Client: Which surface of the target does this binder cover?

Consultant: A mostly helical face, with the neighboring strand and loops, on the molybdopterin synthase sulfur carrier subunit from an Acidobacteriota bacterium. All the structures and binding changes we discuss come from a computational model, not from observation.

Client: Here is the target: MKVTMRYFARVAELTGCQDQQLELAPGTTAGQALAEVARRHPALGATGFSPLLAVNREHAAASRVLADGDEVAIFPPVSGG

And the starting antibody Fv: VH: QVQLVQSGAEVKKPGSSVKVSCKASGGTSSSPIFSWVRQAPGQGLEWMGWIFRSYRVANYAQKFQGRVIITADESSNTAYMELNSLKSEDTAVYYCAKEVLRYNPKRKRNTVVGFGIWGQGTMVTVSS VL: DIVLTQTPLSLPVSLGDQASISCRSSQSVLDSDGEYDFHWYLQKPGQSPKLLIYKVSNRFSGVPDRFSGSGSGTDFTLKISRVEAEDLGVYFCSQAYGFFLFTFGAGTKLELK

In silico complex, binder last:
């Protein structure tokens, strides 16, 4: 299945792009997609922060199972203060 | 340089489980991900899964989904692979491995490249 | 899963011969950044695999320049310009594209004839 990753704010800086297409195995969760992004973009993976996730513009838990054509947005955590 | 040291060889009966450990030591700039790869005698390499320790997320190859559990202990920099419901076909050497980073001039940043760091392997024999 | 098909499975050589090993993927392993996540490993008898060539054509640290990799699309090749005794063993191609996860070819055994 194919999903579109959207990267915002610090996440876009750390990945060096605003979006990316991923091809995922069926049954992949939003948390597993985040982990693959962090693997591909070591600067993001090195931060250790817990990003916020949205799927199709709705807040999502890491356990959310993805479907073909989903948009997965990754945001920095707001509690960095 | 990062070194991966695995637990010792094991002999198991069919239907049991095995848990192999992999401790990372040394170096600092490897990927935080531990991968597990096995090799049956005289056979090729099979990737089983990985764990991203800091996110506590594991991904598994479809073949092993439901039988393998990969975990990590943050305090000891150790990963574990547990394979359940063992069969004789699971007799293999089990490796842990880590991808390495290399600077990519086109992207002006480090990127992951293949498995440059391997453990010594753990022989698991499944026989009655 | 992405299937990698290596040919030949056994490659008998004399020392000093040129050797060529092919690997074909069942689908493209080109990522969105325009790079192939395609690698070669050598496993000598009794040893763990060692990374040889990464991202098609880049030699890993300590790999002699007699090793070269090439390819695009679904077809990839490893060449050894002059085989030495230390080059004997089993060569694996691999891919690391996306959530097709990591797969390996079946291996090519480079051996003395």
């Amino acid at each position: 299945m194919k999903v579109t990753m959207r990267y915002f704010a610090r996440v876009a800086e750390l990945t060096g792009c605003q979006d990316q297409q991923l091809e995922l195995a069926p049954g992949t969760t939003a948390g597993q997609a985040l982990a693959e992004v962090a693997r591909r973009h070591p600067a993001l993976g090195a931060t250790g922060f817990s990003p916020l996730l949205a799927v199709n513009r709705e807040h999502a838990a890491a356990s959310r199972v993805l479907a073909d054509g989903d948009e997965v947005a990754i945001f920095p955590p707001v509690s960095g203060g | 340089q990062v070194q991966l040291v695995q637990s010792g060889a094991e002999v198991k009966k069919p239907g049991s489980s095995v848990k192999v450990s992999c401790k990372a030591s040394g170096g600092t700039s490897s990927s935080p991900i531990f991968s597990w790869v096995r090799q049956a005698p005289g056979q090729g390499l099979e990737w089983m899964g990985w764990i991203f320790r800091s996110y506590r997320v594991a991904n598994y190859a479809q073949k092993f989904q439901g039988r393998v559990i990969i975990t990590a202990d943050e305090s000891s920099n150790t990963a574990y692979m547990e394979l359940n419901s063992l069969k004789s076909e699971d007799t293999a050497v089990y490796y842990c491995a880590k991808e390495v980073l290399r600077y990519n001039p086109k992207r002006k940043r480090n990127t992951v490249v293949g498995f440059g760091i391997w453990g010594q392997g753990t022989m698991v024999t499944v026989s009655s | 899963d992405i299937v990698l098909t290596q040919t030949p499975l056994s490659l008998p050589v004399s020392l000093g011969d040129q050797a060529s090993i092919s690997c074909r993927s069942s689908q493209s392993v080109l990522d969105s950044d325009g790079e192939y996540d395609f690698h070669w490993y050598l496993q000598k008898p009794g040893q763990s695999p060692k990374l040889l060539i990464y991202k098609v054509s880049n030699r890993f640290s300590g790999v002699p320049d007699r090793f070269s990799g090439s390819g695009s699309g679904t077809d990839f090749t490893l060449k050894i310009s002059r085989v030495e005794a230390e080059d004997l063993g089993v060569y694996f191609c691999s891919q690391a594209y996306g959530f097709f996860l990591f797969t390996f070819g079946a291996g090519t055994k480079l051996e003395l004839k």

How do they meet?

Consultant: Numbering runs sequentially along each chain. I label binder residues heavy or light; unlabelled residues are the target's. Heavy CDR-H2 covers Gln32, Ala35 and Ala38, while CDR-H3 reaches Arg39 and Pro42. Light CDR-L3 spans the surface from Leu24 to Arg39.

Client: What happens in the first step, heavy N110Q+V112P?

Consultant: Predicted affinity increases, making this the current lead. In CDR-H3, heavy Val112 only grazes Arg39 and Pro42, whereas proline packs against Pro42. Heavy position 110 stays marginal. Hydrogen bonds also appear from heavy Arg107 to His41 and from heavy Arg109 to the Glu13 backbone. Proline may steady the loop, though the swaps share the credit.

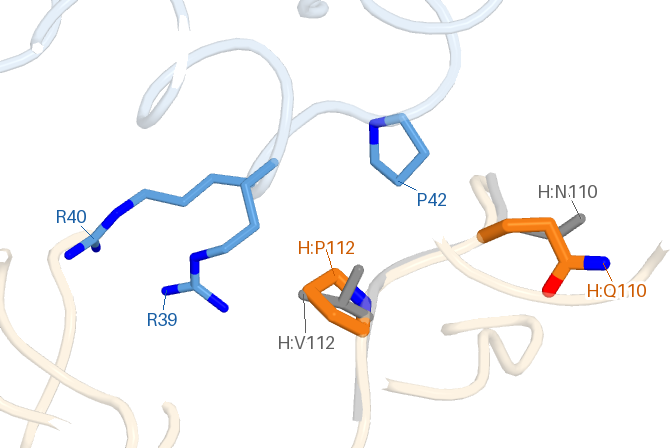
Heavy V112P+N110Q near target Arg39, Arg40 and Pro42, with old side chains gray, new ones orange and target residues blue. Throughout, dashed lines are the polar contacts of just the one model drawn; the text counts only contacts that most of the models share.

Client: And heavy S29P+V57I+L101I with light A96S?

Consultant: The combination is computed to be favorable and is carried forward. Heavy Ile57 covers Gly31, Gln32 and Ala35 as valine does, heavy position 101 stays on Pro42, and light position 96 keeps its backbone hydrogen bond to Arg39. Heavy position 29 makes no lasting contact either way. These unchanged contacts leave the gain unexplained.

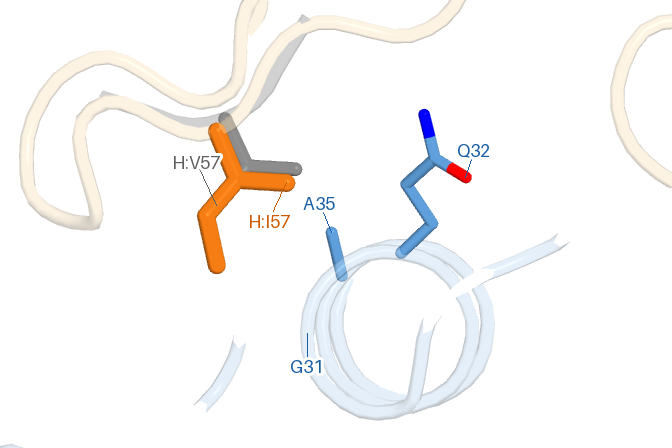
Heavy V57I beside target Gly31, Gln32 and Ala35.

Client: What about heavy E99D with light F102I?

Consultant: Predicted affinity decreases sharply, so the current lead stays. Heavy Glu99 forms a salt bridge with Arg39, and light Phe102 packs against that same arginine. Aspartate hardly reaches it, and isoleucine loses steady contact. Keeping the negative charge seems insufficient when the side chain is shorter and the aromatic neighbor goes too.

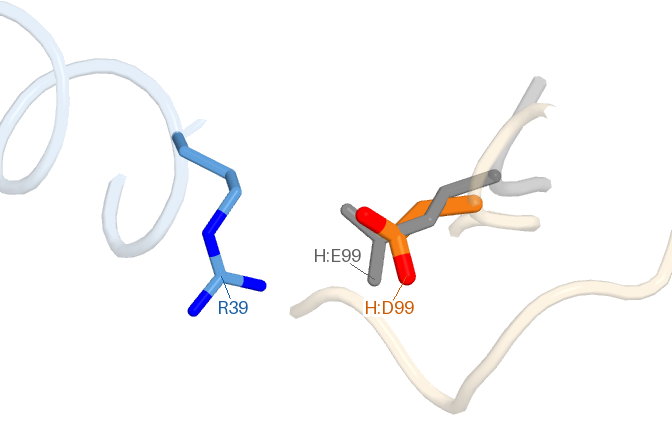
Heavy E99D beside target Arg39.

Client: How does heavy E99T+I101V with light S96F+F99W fare?

Consultant: It is computed to be strongly unfavorable and is dropped. No reliable pose emerges, so the new contacts are unknown. In the current lead, heavy Glu99 and light Ser96 hold Arg39, heavy Ile101 meets Pro42, and light Phe99 lies across Leu24, Thr28, Gln32 and Glu36. Losing the acid while enlarging both light residues could disrupt that fit.

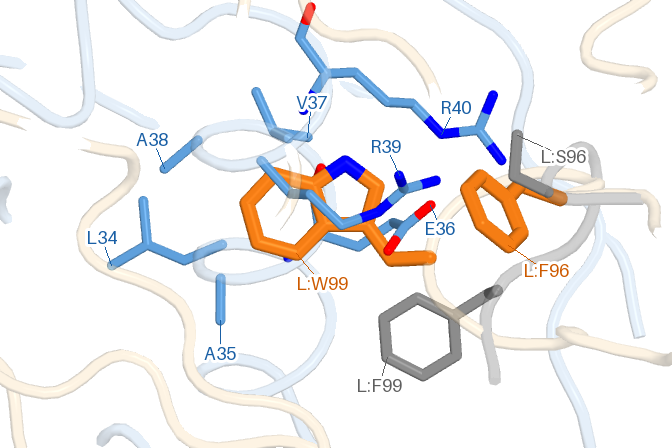
Light F99W+S96F, laid onto the earlier design's pose, beside target residues Leu34 through Arg40.

Client: What comes of heavy R109T+Q110A?

Consultant: A large decrease in predicted affinity rules it out. Heavy Arg109 rests on Thr15, while threonine merely brushes Ala43. Heavy position 110 remains peripheral, and light Phe100 loses its packing on Ala25. Arginine's reach may matter here, but these modest changes explain the size of the drop poorly.

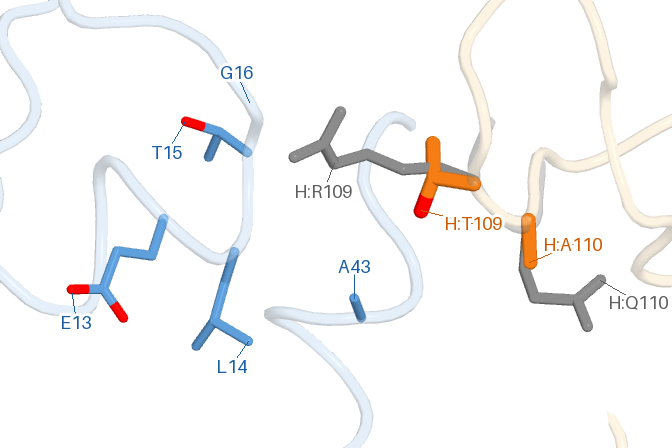
Heavy R109T+Q110A near target Glu13, Leu14, Thr15, Gly16 and Ala43.

Client: And light Y97F alone?

Consultant: Predicted affinity is essentially unchanged, and the current lead keeps tyrosine. Both residues hydrogen-bond to Arg40 through their own backbone, so the tyrosine hydroxyl appears dispensable.

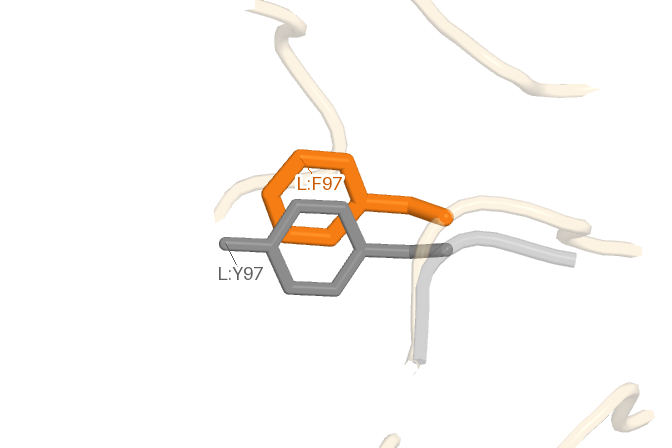
Light Y97F, with no target residue close enough to be drawn.

Client: Where does heavy R109P with light S96R leave us?

Consultant: With the same lead, because the pair is computed to be unfavorable. Proline gives up the heavy Arg109 contact with Thr15. Light Arg96 gains a salt bridge to Glu36, but lacks serine's backbone bond to Arg39 and brings positive charge close to it. Light Phe102 also leaves Arg39. Repulsion and crowding may outweigh the new bridge.

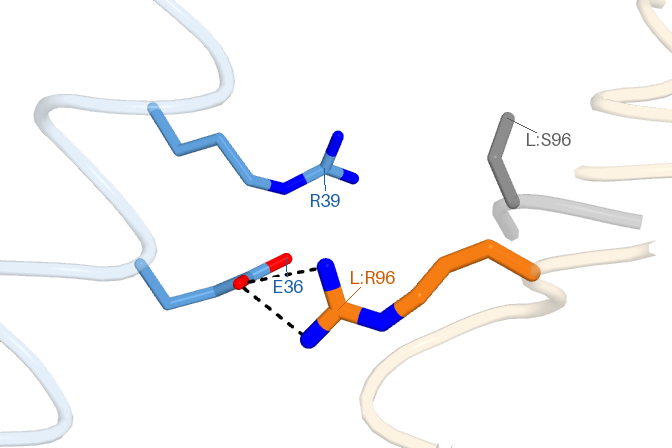
Light S96R beside target Glu36 and Arg39.

Client: What does heavy A58P+P112V do?

Consultant: Predicted affinity decreases, and neither swap is kept. Heavy position 58 retains its backbone bond to Gln32. Heavy Pro112 packs on Arg40 and Pro42, whereas valine shifts to Arg39, and the bond from heavy Arg107 to His41 disappears. That fits the idea that proline positions CDR-H3, although the other swap may contribute.

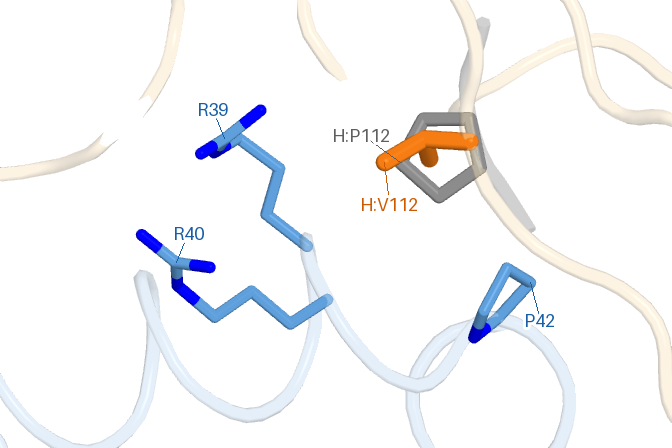
Heavy P112V near target Arg39, Arg40 and Pro42.

Client: How about heavy I57Y with light S32N+Y97I+G98A?

Consultant: This set is computed to be highly unfavorable and is discarded. Heavy Tyr57 keeps Gly31 but trades Gln32 and Ala35 for Ala62, suggesting that the ring is too large for isoleucine's place. Light Ile97 loses the backbone bond to Arg40, and light Ala98 loses glycine's faint contacts with the helix. Light position 32, in CDR-L1, remains marginal.

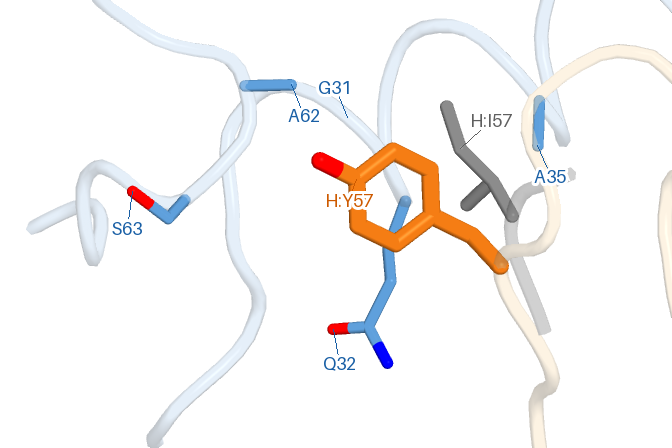
Heavy I57Y among target Gly31, Gln32, Ala35, Ala62 and Ser63.

Client: And light F100P+L101G?

Consultant: Predicted affinity increases, giving a new current lead. Light Phe100 packs on Leu24 and Ala25, while proline only skims Ala25. Light position 101 has no steady contact before or after, and heavy Trp50 gains packing on Arg39. Since the swapped residues touch less, the benefit may lie in loop shape: proline and glycine often suit turns.

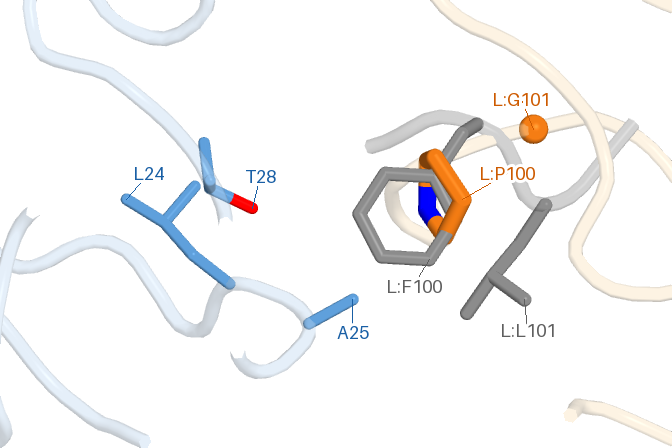
Light F100P+L101G near target Leu24, Ala25 and Thr28.

Client: What is the effect of heavy N59L?

Consultant: The swap is computed to be favorable and joins the current lead. Asparagine both hydrogen-bonds to Gln32 and packs against it; leucine only packs. Light Phe99 gains Ala25, while heavy Trp50 loses Glu36 and Arg39. An exposed hydrogen bond competes with water, so nonpolar cover over the glutamine's methylene groups may be worth more.

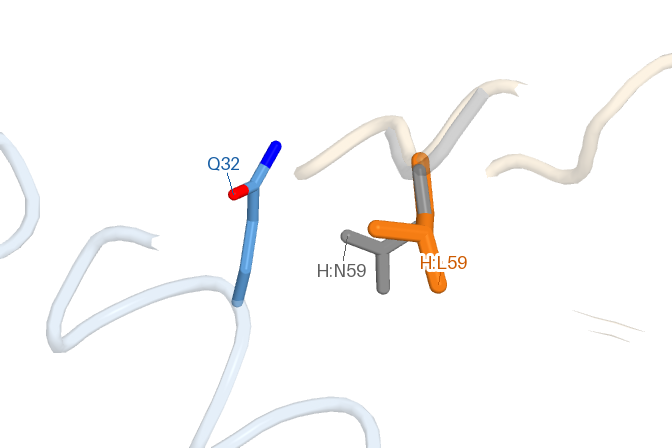
Heavy N59L beside target Gln32.

Client: What follows from heavy Y55E+P112A with light Y97R+F99N?

Consultant: Predicted affinity decreases steeply, so none is adopted. Heavy Tyr55 covers Leu34, Ala35, Ala38 and Pro51, and glutamate abandons them for a hydrogen bond to Ser50. Light Asn99 likewise exchanges phenylalanine's broad packing for Glu23 and a bond to its backbone. Heavy Ala112 hardly touches the target, and light Arg97 loses the Arg40 bond. The new polar contacts apparently cannot replace so much packing.

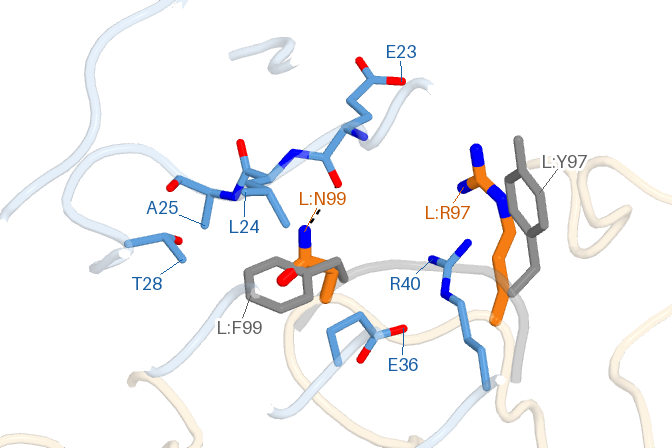
Light F99N+Y97R near target Glu23, Leu24, Ala25, Thr28, Glu36 and Arg40.

Client: And heavy L59E with light Y97D?

Consultant: Together they are computed to be unfavorable and are set aside. Heavy Glu59 still packs on Gln32, but puts charge where leucine offers a nonpolar surface. Light Asp97 replaces the backbone bond to Arg40 with a salt bridge. Stripping water from the acids may cost more than that bridge returns.

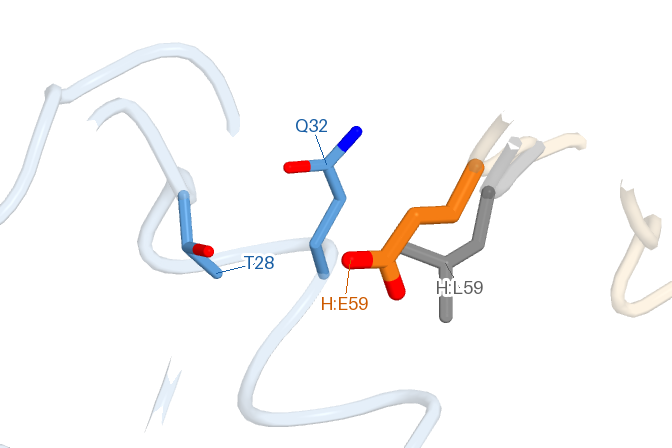
Heavy L59E near target Thr28 and Gln32.

Client: How does heavy W50F+R109Y+T111D+P112S turn out?

Consultant: Predicted affinity decreases, leaving the current lead in place. Heavy Phe50 keeps Ala35 and adds Arg39, heavy Tyr109 packs on Gly16 and His41 where arginine only grazes the surface, and heavy position 111 stays peripheral. Heavy Ser112 trades proline's packing for hydrogen bonds to the backbone of Arg39 and Arg40. Meanwhile heavy Tyr55 slips off Ala35 and Ala38, so the added contacts may come at the expense of the overall fit.

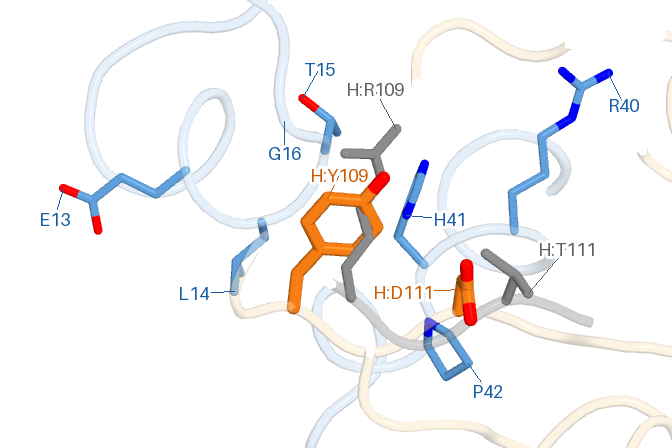
Heavy R109Y+T111D near target residues Glu13 through Gly16 and Arg40 through Pro42.

Client: What about heavy I33V+F52H+P112I with light P100S?

Consultant: The set is computed to be unfavorable and is not retained. Heavy His52 keeps Ala38 but loses phenylalanine's contacts with Ala35 and Gly45. Heavy Val33 stays on Arg39, heavy Ile112 adds Arg39 to proline's contacts, and light Ser100 still just skims Ala25. A salt bridge also forms between light Asp37 and Arg40. The more polar ring or the loss of both prolines could outweigh those gains.

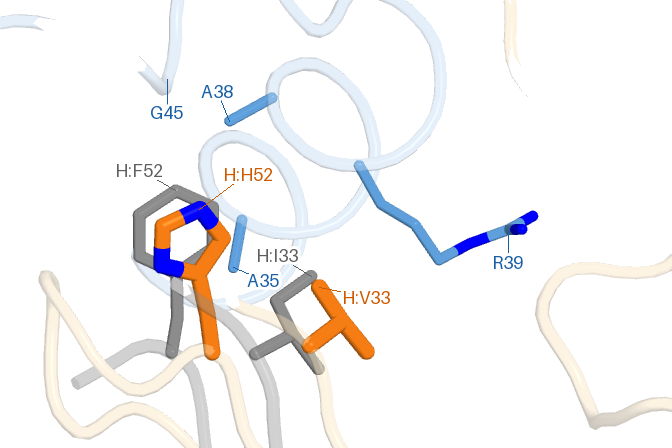
Heavy F52H+I33V beside target Ala35, Ala38, Arg39 and Gly45.

Client: Which design is best overall?

Consultant: The one reached with heavy N59L. It carries heavy S29P+V57I+N59L+L101I+N110Q+V112P and light A96S+F100P+L101G. Its predicted affinity is far above the start's, and its interface is modelled with confidence.

Its sequence is: VH: QVQLVQSGAEVKKPGSSVKVSCKASGGTPSSPIFSWVRQAPGQGLEWMGWIFRSYRIALYAQKFQGRVIITADESSNTAYMELNSLKSEDTAVYYCAKEVIRYNPKRKRQTPVGFGIWGQGTMVTVSS VL: DIVLTQTPLSLPVSLGDQASISCRSSQSVLDSDGEYDFHWYLQKPGQSPKLLIYKVSNRFSGVPDRFSGSGSGTDFTLKISRVEAEDLGVYFCSQSYGFPGFTFGAGTKLELK

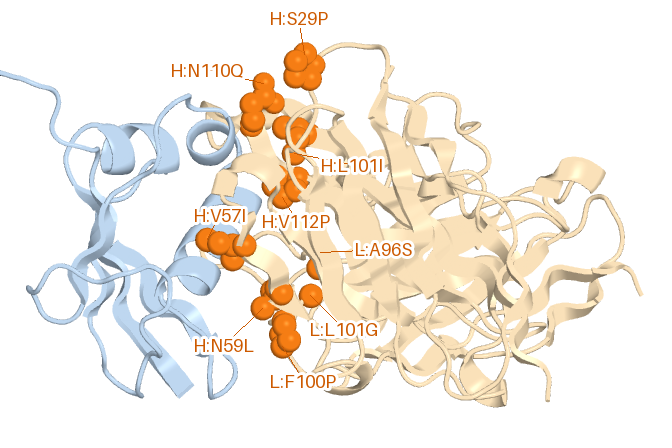
The final complex, with the target pale blue, the binder pale orange and side chains that differ from the start as orange spheres.

Client: So what does this target want from a binder?

Consultant: The predictions favor an enclosed Arg39, with a long acid at heavy Glu99, packing from heavy Ile33 and light Phe102, and a backbone bond from small light Ser96. Light position 97 bonds to Arg40 with either tyrosine or phenylalanine.

They also favor aromatic cover from heavy Trp50, Phe52 and Tyr55 around Ala35 and Ala38, and from light Phe99 between Leu24 and Glu36. Gln32 suits aliphatic heavy Ile57 and Leu59, beside the backbone bond from heavy Ala58. Pro42 suits heavy Ile101 and Pro112. Light Pro100 with Gly101 is favored, and every variant replacing heavy Arg109 fares worse.

Most swaps come in groups, so individual blame is tentative. Still, the predictions argue against shortening the acid that meets Arg39, placing positive charge beside that arginine, putting a bulky ring at heavy position 57, or trading broad nonpolar packing for isolated polar contacts.